# Nanobody variants against an ABM domain-containing protein

The target was an ABM domain-containing protein from Pseudomonadota.

Target sequence: MTLKLIAEDFIQPEHLNAVLPLYQELVEKTRSESGCIAYDLYHDHKQKGHFVFIEEWMSREALDLHVQSEHFQRLVPLIDQYQIQAGRFTHLHRFEVLLSNKE

Starting nanobody, numbered sequentially along the chain: QVQLVESGGGMVQPGGSLRLSCAASGFTFSERMMSWVRRAPGKGPEWVSTIQTSAGSTNYADSVKGRFTISRDNAKNTLYLQMNSLKPEDTALYYCAALEGEWFRQHWGQGTQVTVSS

In silico complex, binder last:
Amino acid sequence: MTLKLIAEDFIQPEHLNAVLPLYQELVEKTRSESGCIAYDLYHDHKQKGHFVFIEEWMSREALDLHVQSEHFQRLVPLIDQYQIQAGRFTHLHRFEVLLSNKE
Amino acid sequence: QVQLVESGGGMVQPGGSLRLSCAASGFTFSERMMSWVRRAPGKGPEWVSTIQTSAGSTNYADSVKGRFTISRDNAKNTLYLQMNSLKPEDTALYYCAALEGEWFRQHWGQGTQVTVSS
Repeated sequence: MTLKLIAEDFIQPEHLNAVLPLYQELVEKTRSESGCIAYDLYHDHKQKGHFVFIEEWMSREALDLHVQSEHFQRLVPLIDQYQIQAGRFTHLHRFEVLLSNKE
Repeated sequence: QVQLVESGGGMVQPGGSLRLSCAASGFTFSERMMSWVRRAPGKGPEWVSTIQTSAGSTNYADSVKGRFTISRDNAKNTLYLQMNSLKPEDTALYYCAALEGEWFRQHWGQGTQVTVSS
């Protein structure tokens, strides 16, 4: 069973230009991990600096390897220097599907 | 409440040493990866080092490898950075960060100033 996550960052709006290259590298290197099924970053068009990652990982072990990776260990602390508040994780695998279409 | 308090900064001559400490409270310290990040005057943040939950797994920026050593004492909820052979380029405000594994991303301290000058 795959793991699906939503991760949210809240970046100081005045520093978006500085953080974007860090996000670009993080996404690129994360997508190259063999256990990464999806790693997409979105910017909230109604709240400047609110970013959302939609992630899917092959397993818990794959996510553990991601957290231990060089790019995670280097880039995440740098991005976090620009946060105005703590980010948030939602682990969708903790939720059962209640209502969905046939997909 | 999560708290991180950095200490141990100061003024030192080039070639000198300092040991930074980060006292942690309000979370299970042994379950968090910990990092040091620094901000030099007029520059953006620079990653220095990260230590895994086990004391044997560490990673360093190229600019500090061989000179700095990150360590942790999980019994005392304390993160350390031993800085040797200090250079003027190491002058910065040093922050510790707790990296969230599964549930939270991070929390910061207020920083401790390191100044390396002749």

All structures and binding effects described here, however plausible, were computed rather than measured.

## CDR3 and the neighboring CDR2

The first variant, carrying L99Y and F104M in CDR3, was predicted to leave binding essentially unchanged. Tyr99 kept the leucine's contact with target Pro77 and added a hydrogen bond to target Asp80, while position 104 still only grazed the surface. Lost packing against target Val67 and Arg94 may have offset the new bond. The starting design remained the parent sequence, the best so far and the basis for the next variant.

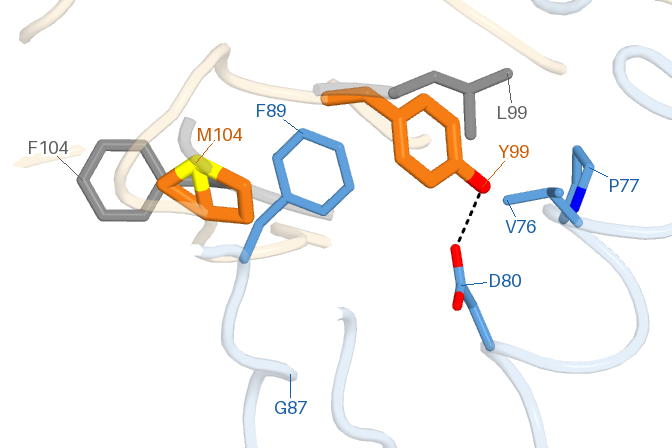
L99Y and F104M near target Pro77, Asp80 and Phe89, with old side chains gray, new ones orange and target residues blue. In every panel, a dashed line is a polar contact in that particular model; the text counts only contacts that most of the models share.

Pairing N59S in CDR2 with E102Y in CDR3 was predicted to impair binding. Binder Asn59 had scarcely reached the target, whereas Glu102 had rested against target His91 and hydrogen-bonded to it through the backbone. The variant could not be placed reliably, which left the cause unresolved.

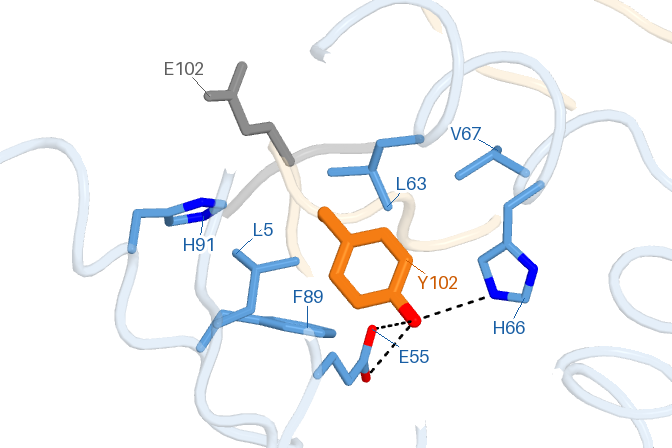
E102Y among target residues including Val67, Phe89 and His91.

## CDR1 and CDR2 at target Gln73

A large loss of binding was predicted for M33W in CDR1. Met33 had fitted against target Val67, Phe72 and Gln73, and the variant had no dependable pose. A rigid indole was probably too bulky for a space that suited flexible methionine.

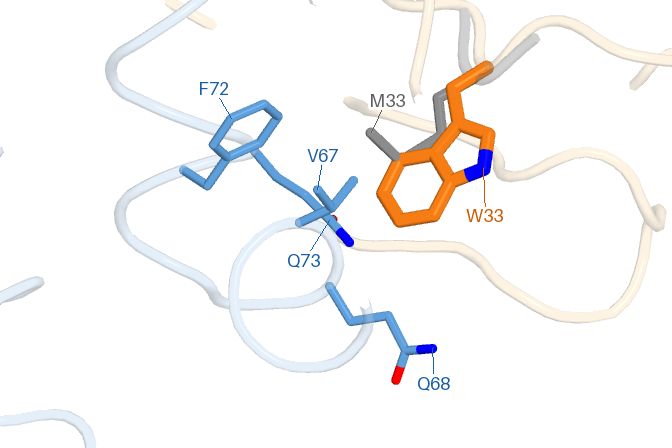
M33W beside target Val67, Gln68, Phe72 and Gln73.

S35G with T50R was expected to impair binding severely. Binder Ser35 had touched target Pro77, and Thr50 had hydrogen-bonded to the backbone of target Gln73. No convincing complex emerged. Arginine may have crowded the target helix, or glycine may have loosened the nanobody's strand.

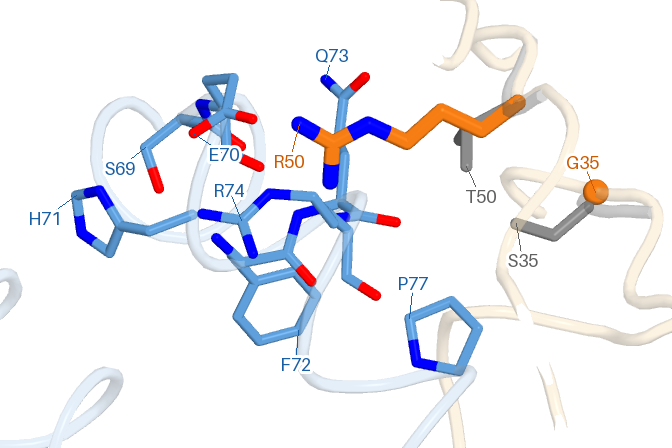
T50R and S35G near target Gln73 and Pro77, with the variant laid onto the parent's pose.

## CDR2 and CDR3 around target Gln68, Asp80 and Phe89

Together, Q52L and Q106K were predicted to improve binding, and this variant became the parent sequence. Leu52 lay against target Gln68 as the glutamine had. At binder position 106, a hydrogen bond to target Asp80 gave way to salt bridges with target Asp9 and Asp80. Elsewhere, binder Arg105 left target Phe89, and binder Trp108 left Asp80. A positive charge between acidic side chains offered a plausible explanation for the gain, although neither mutation was tested alone.

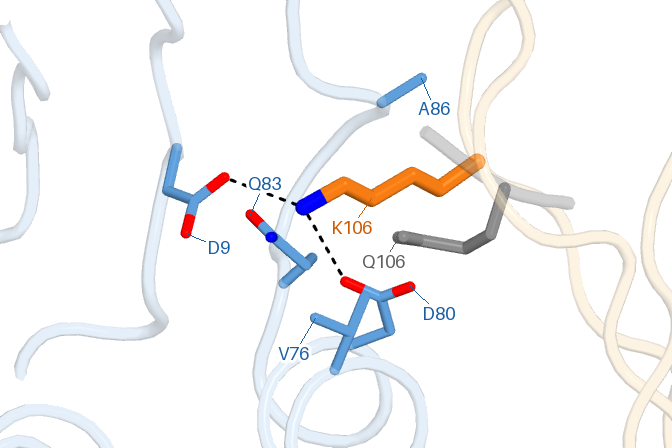
Q106K with target Asp9, Val76, Asp80 and Gln83.

G101Q made no appreciable difference to predicted binding and was not kept. Gly101 had only brushed target Phe89, and the longer glutamine found no lasting partner.

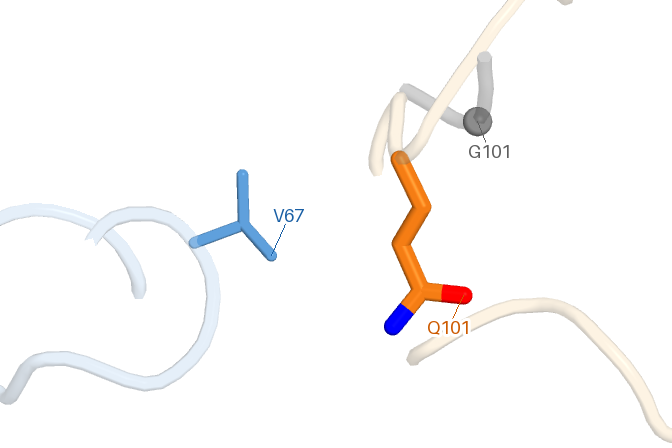
G101Q near target Val67, with the old binder laid onto the new pose.

The combination of L99H and R105Y was predicted to impair binding greatly. In the parent sequence, Leu99 packed against target Pro77 and Arg105 against target Ala86. The variant's placement was uncertain. Since the earlier variant containing Tyr99 had been tolerated, histidine's polarity or the change at 105 seemed likelier causes than ring size at 99.

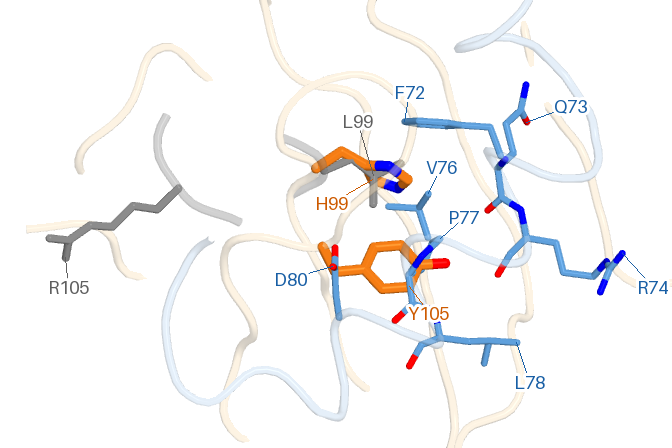
R105Y and L99H near target Val76, Pro77 and Asp80, with the variant laid onto the parent's pose.

With N59H and G101F, modelled binding fell sharply. Binder Asn59 now hydrogen-bonded to target Gln73 in the parent sequence, and histidine may have disturbed that bond. Alternatively, a phenyl ring in place of glycine may have strained CDR3. Without a trustworthy pose, both explanations stayed open.

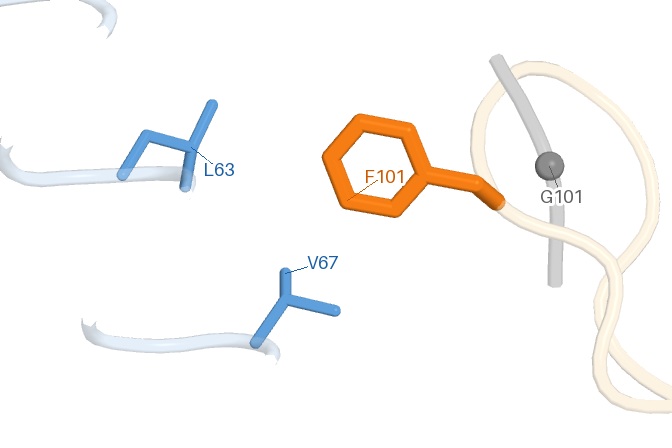
G101F beside target Leu63 and Val67.

N59F combined with W103L was predicted to impair binding heavily, and gave no well-defined complex. A phenylalanine side chain could not reproduce the asparagine's hydrogen bond to target Gln73. Leucine also removed the indole that had lain against target Arg94, so the loss could not be assigned to either mutation.

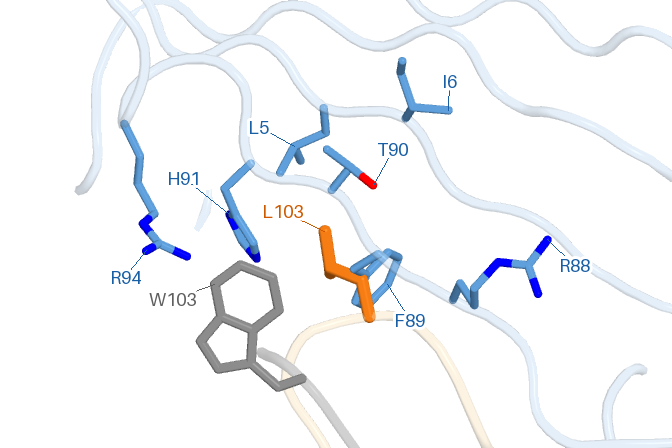
W103L near target Phe89, His91 and Arg94, with the variant laid onto the parent's pose.

E100D left predicted binding about where it was, and the parent sequence stood. The shorter aspartate gave up the glutamate's packing against target Phe89 and merely skimmed target Val67, suggesting that the old contact had contributed little.

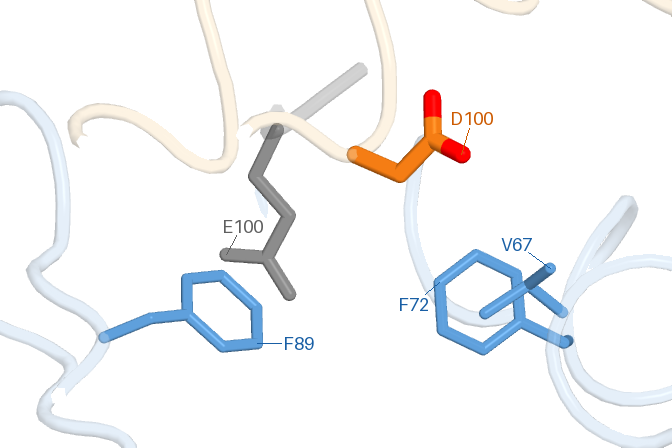
E100D with target Val67, Phe72 and Phe89.

The variant carrying W103T and F104N was predicted to improve binding and became the parent sequence. Thr103 made no stable contact, so the tryptophan's packing against target Arg94 appeared dispensable. Asn104 settled against target Phe89, whereas the phenylalanine had hardly reached target Gly87, and binder Trp108 regained target Asp80. Shedding bulky aromatics may have let the loop seat better, but the credit belonged to the pair.

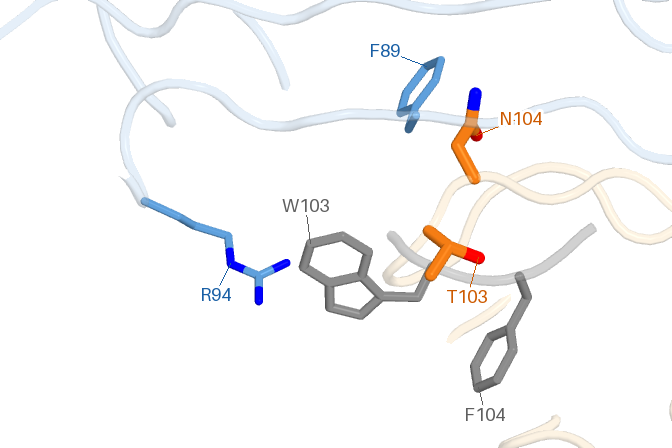
W103T and F104N beside target Phe89 and Arg94.

## The base of CDR3 at target Val76 and Asp80

T50V with K106R was predicted to impair binding substantially. Val50 still touched target Gln73 but, lacking threonine's hydroxyl, lost the hydrogen bond to its backbone. Arg106 kept the positive charge yet lost the salt bridges to target Asp9 and Asp80, perhaps because its larger head group fitted poorly. Both mutations looked conservative, but each removed polar contacts.

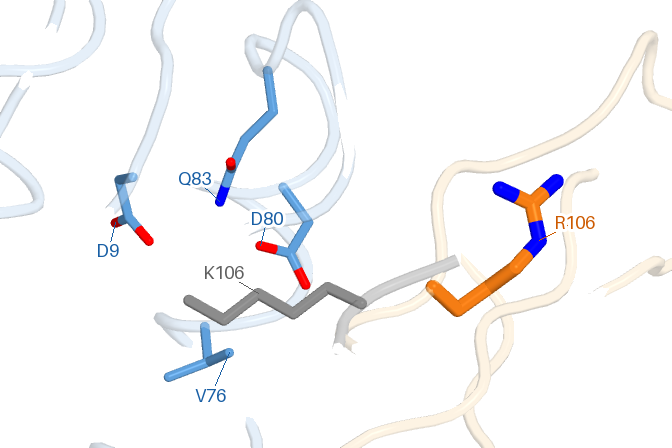
K106R with target Asp9, Val76, Asp80 and Gln83.

On its own, K106F was predicted to improve binding greatly, and it was carried into the parent sequence. In place of the lysine's salt bridges, Phe106 packed across target Val76, Pro77 and Asp80, with its backbone hydrogen-bonded to Asp80. The nanobody shifted as well. Its Trp108 gained packing against target Pro77 and a hydrogen bond to Asp80, and its Trp47 closed against target Gln73. Binder Ser35 and Val37 lost contact with Pro77, and Val37 also left target Gln81. Covering the nonpolar patch on this helix, with the accompanying rearrangement, was apparently worth more than the lysine's ion pairs, which must compete with water.

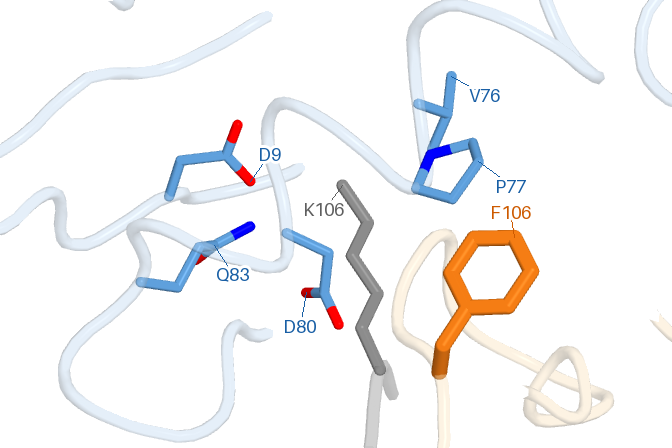
K106F with target Asp9, Val76, Pro77 and Asp80.

Predicted binding was impaired by R105L. In the shifted pose, binder Arg105 had formed a salt bridge with target Asp80 and leaned on target Gln83. Leucine made only glancing contact with Asp80, as expected of a shorter, uncharged side chain facing polar residues.

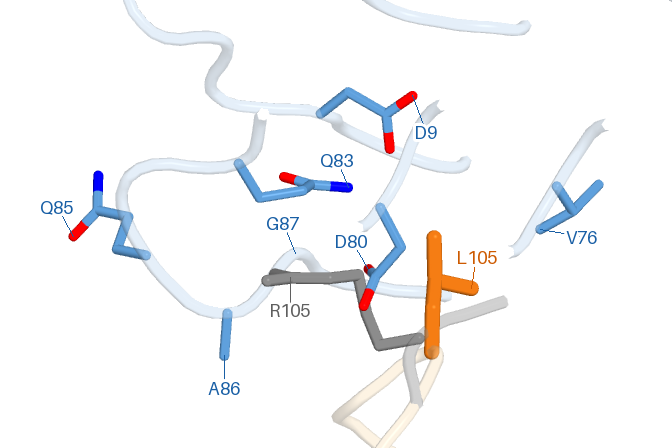
R105L near target Asp9, Asp80 and Gln83.

For N59Y with R105K, the prediction was a severe loss of binding. Tyr59 packed against target Gln73, which the asparagine only grazed in this pose. Lys105 lay against target Gly87, without the arginine's contacts to target Asp80 and Gln83. Charge alone may therefore have been insufficient at 105, although the tyrosine could also have been responsible.

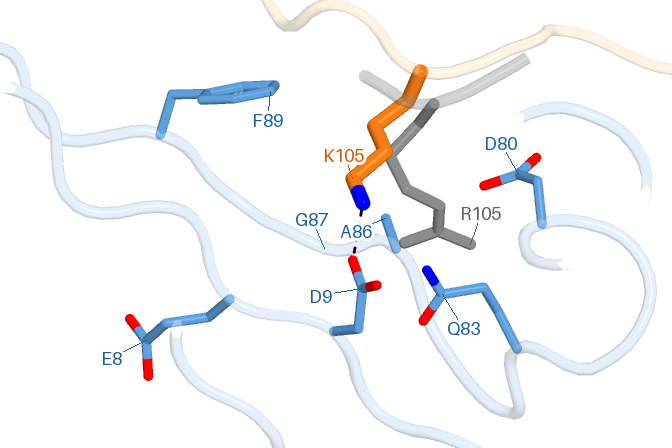
R105K among target residues including Asp80, Gln83 and Gly87.

N104R was predicted to have little net effect on binding and was not adopted. Asn104 had by now moved against target Phe72 and Val76. Arginine kept Val76, exchanged Phe72 for target Phe53, hydrogen-bonded to target Tyr39 and formed a salt bridge with target Glu55. The richer contacts did not explain the flat result, though desolvating and ordering a long charged side chain may have cancelled their benefit.

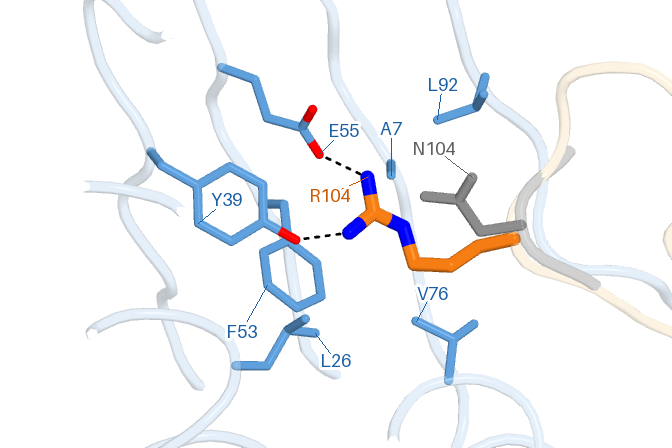
N104R with target Tyr39, Phe53, Glu55 and Val76.

## What the target wants from a binder

The best design was the variant that introduced K106F. It carried Q52L, W103T, F104N and Q106F relative to the start, and was predicted to bind far better, with a confidently modelled interface.

Final sequence: QVQLVESGGGMVQPGGSLRLSCAASGFTFSERMMSWVRRAPGKGPEWVSTILTSAGSTNYADSVKGRFTISRDNAKNTLYLQMNSLKPEDTALYYCAALEGETNRFHWGQGTQVTVSS

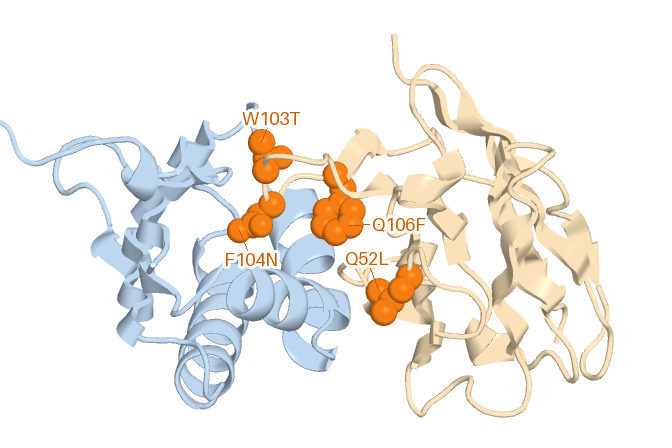
The whole final complex, with the target pale blue, the binder pale orange and side chains that differ from the start as orange spheres.

The predictions favored a binder that covered the target's helical surface from Val67 to Tyr82. In CDR3, that meant an aromatic ring at 106 over target Val76 and Pro77, and arginine at 105 paired with target Asp80. Smaller polar residues at 103 and 104 were preferred to the aromatic pair, although 104 also accepted arginine, and 100 and 101 each tolerated a polar substitution.

Around target Gln73, the favored binder residues were flexible Met33 and small Thr50, with Leu52 against target Gln68 and Leu99 against target Phe72. The framework residues Arg39, Pro45, Trp47 and Trp108 completed the interface, but were never varied.

The predictions argued most directly against tryptophan at binder position 33 and leucine at 105. Every variant altering 50 or 59 also fared worse, though always alongside another mutation. Extra hydrogen bonds and salt bridges did not reliably help, and the largest predicted gain came with nonpolar packing against the target helix.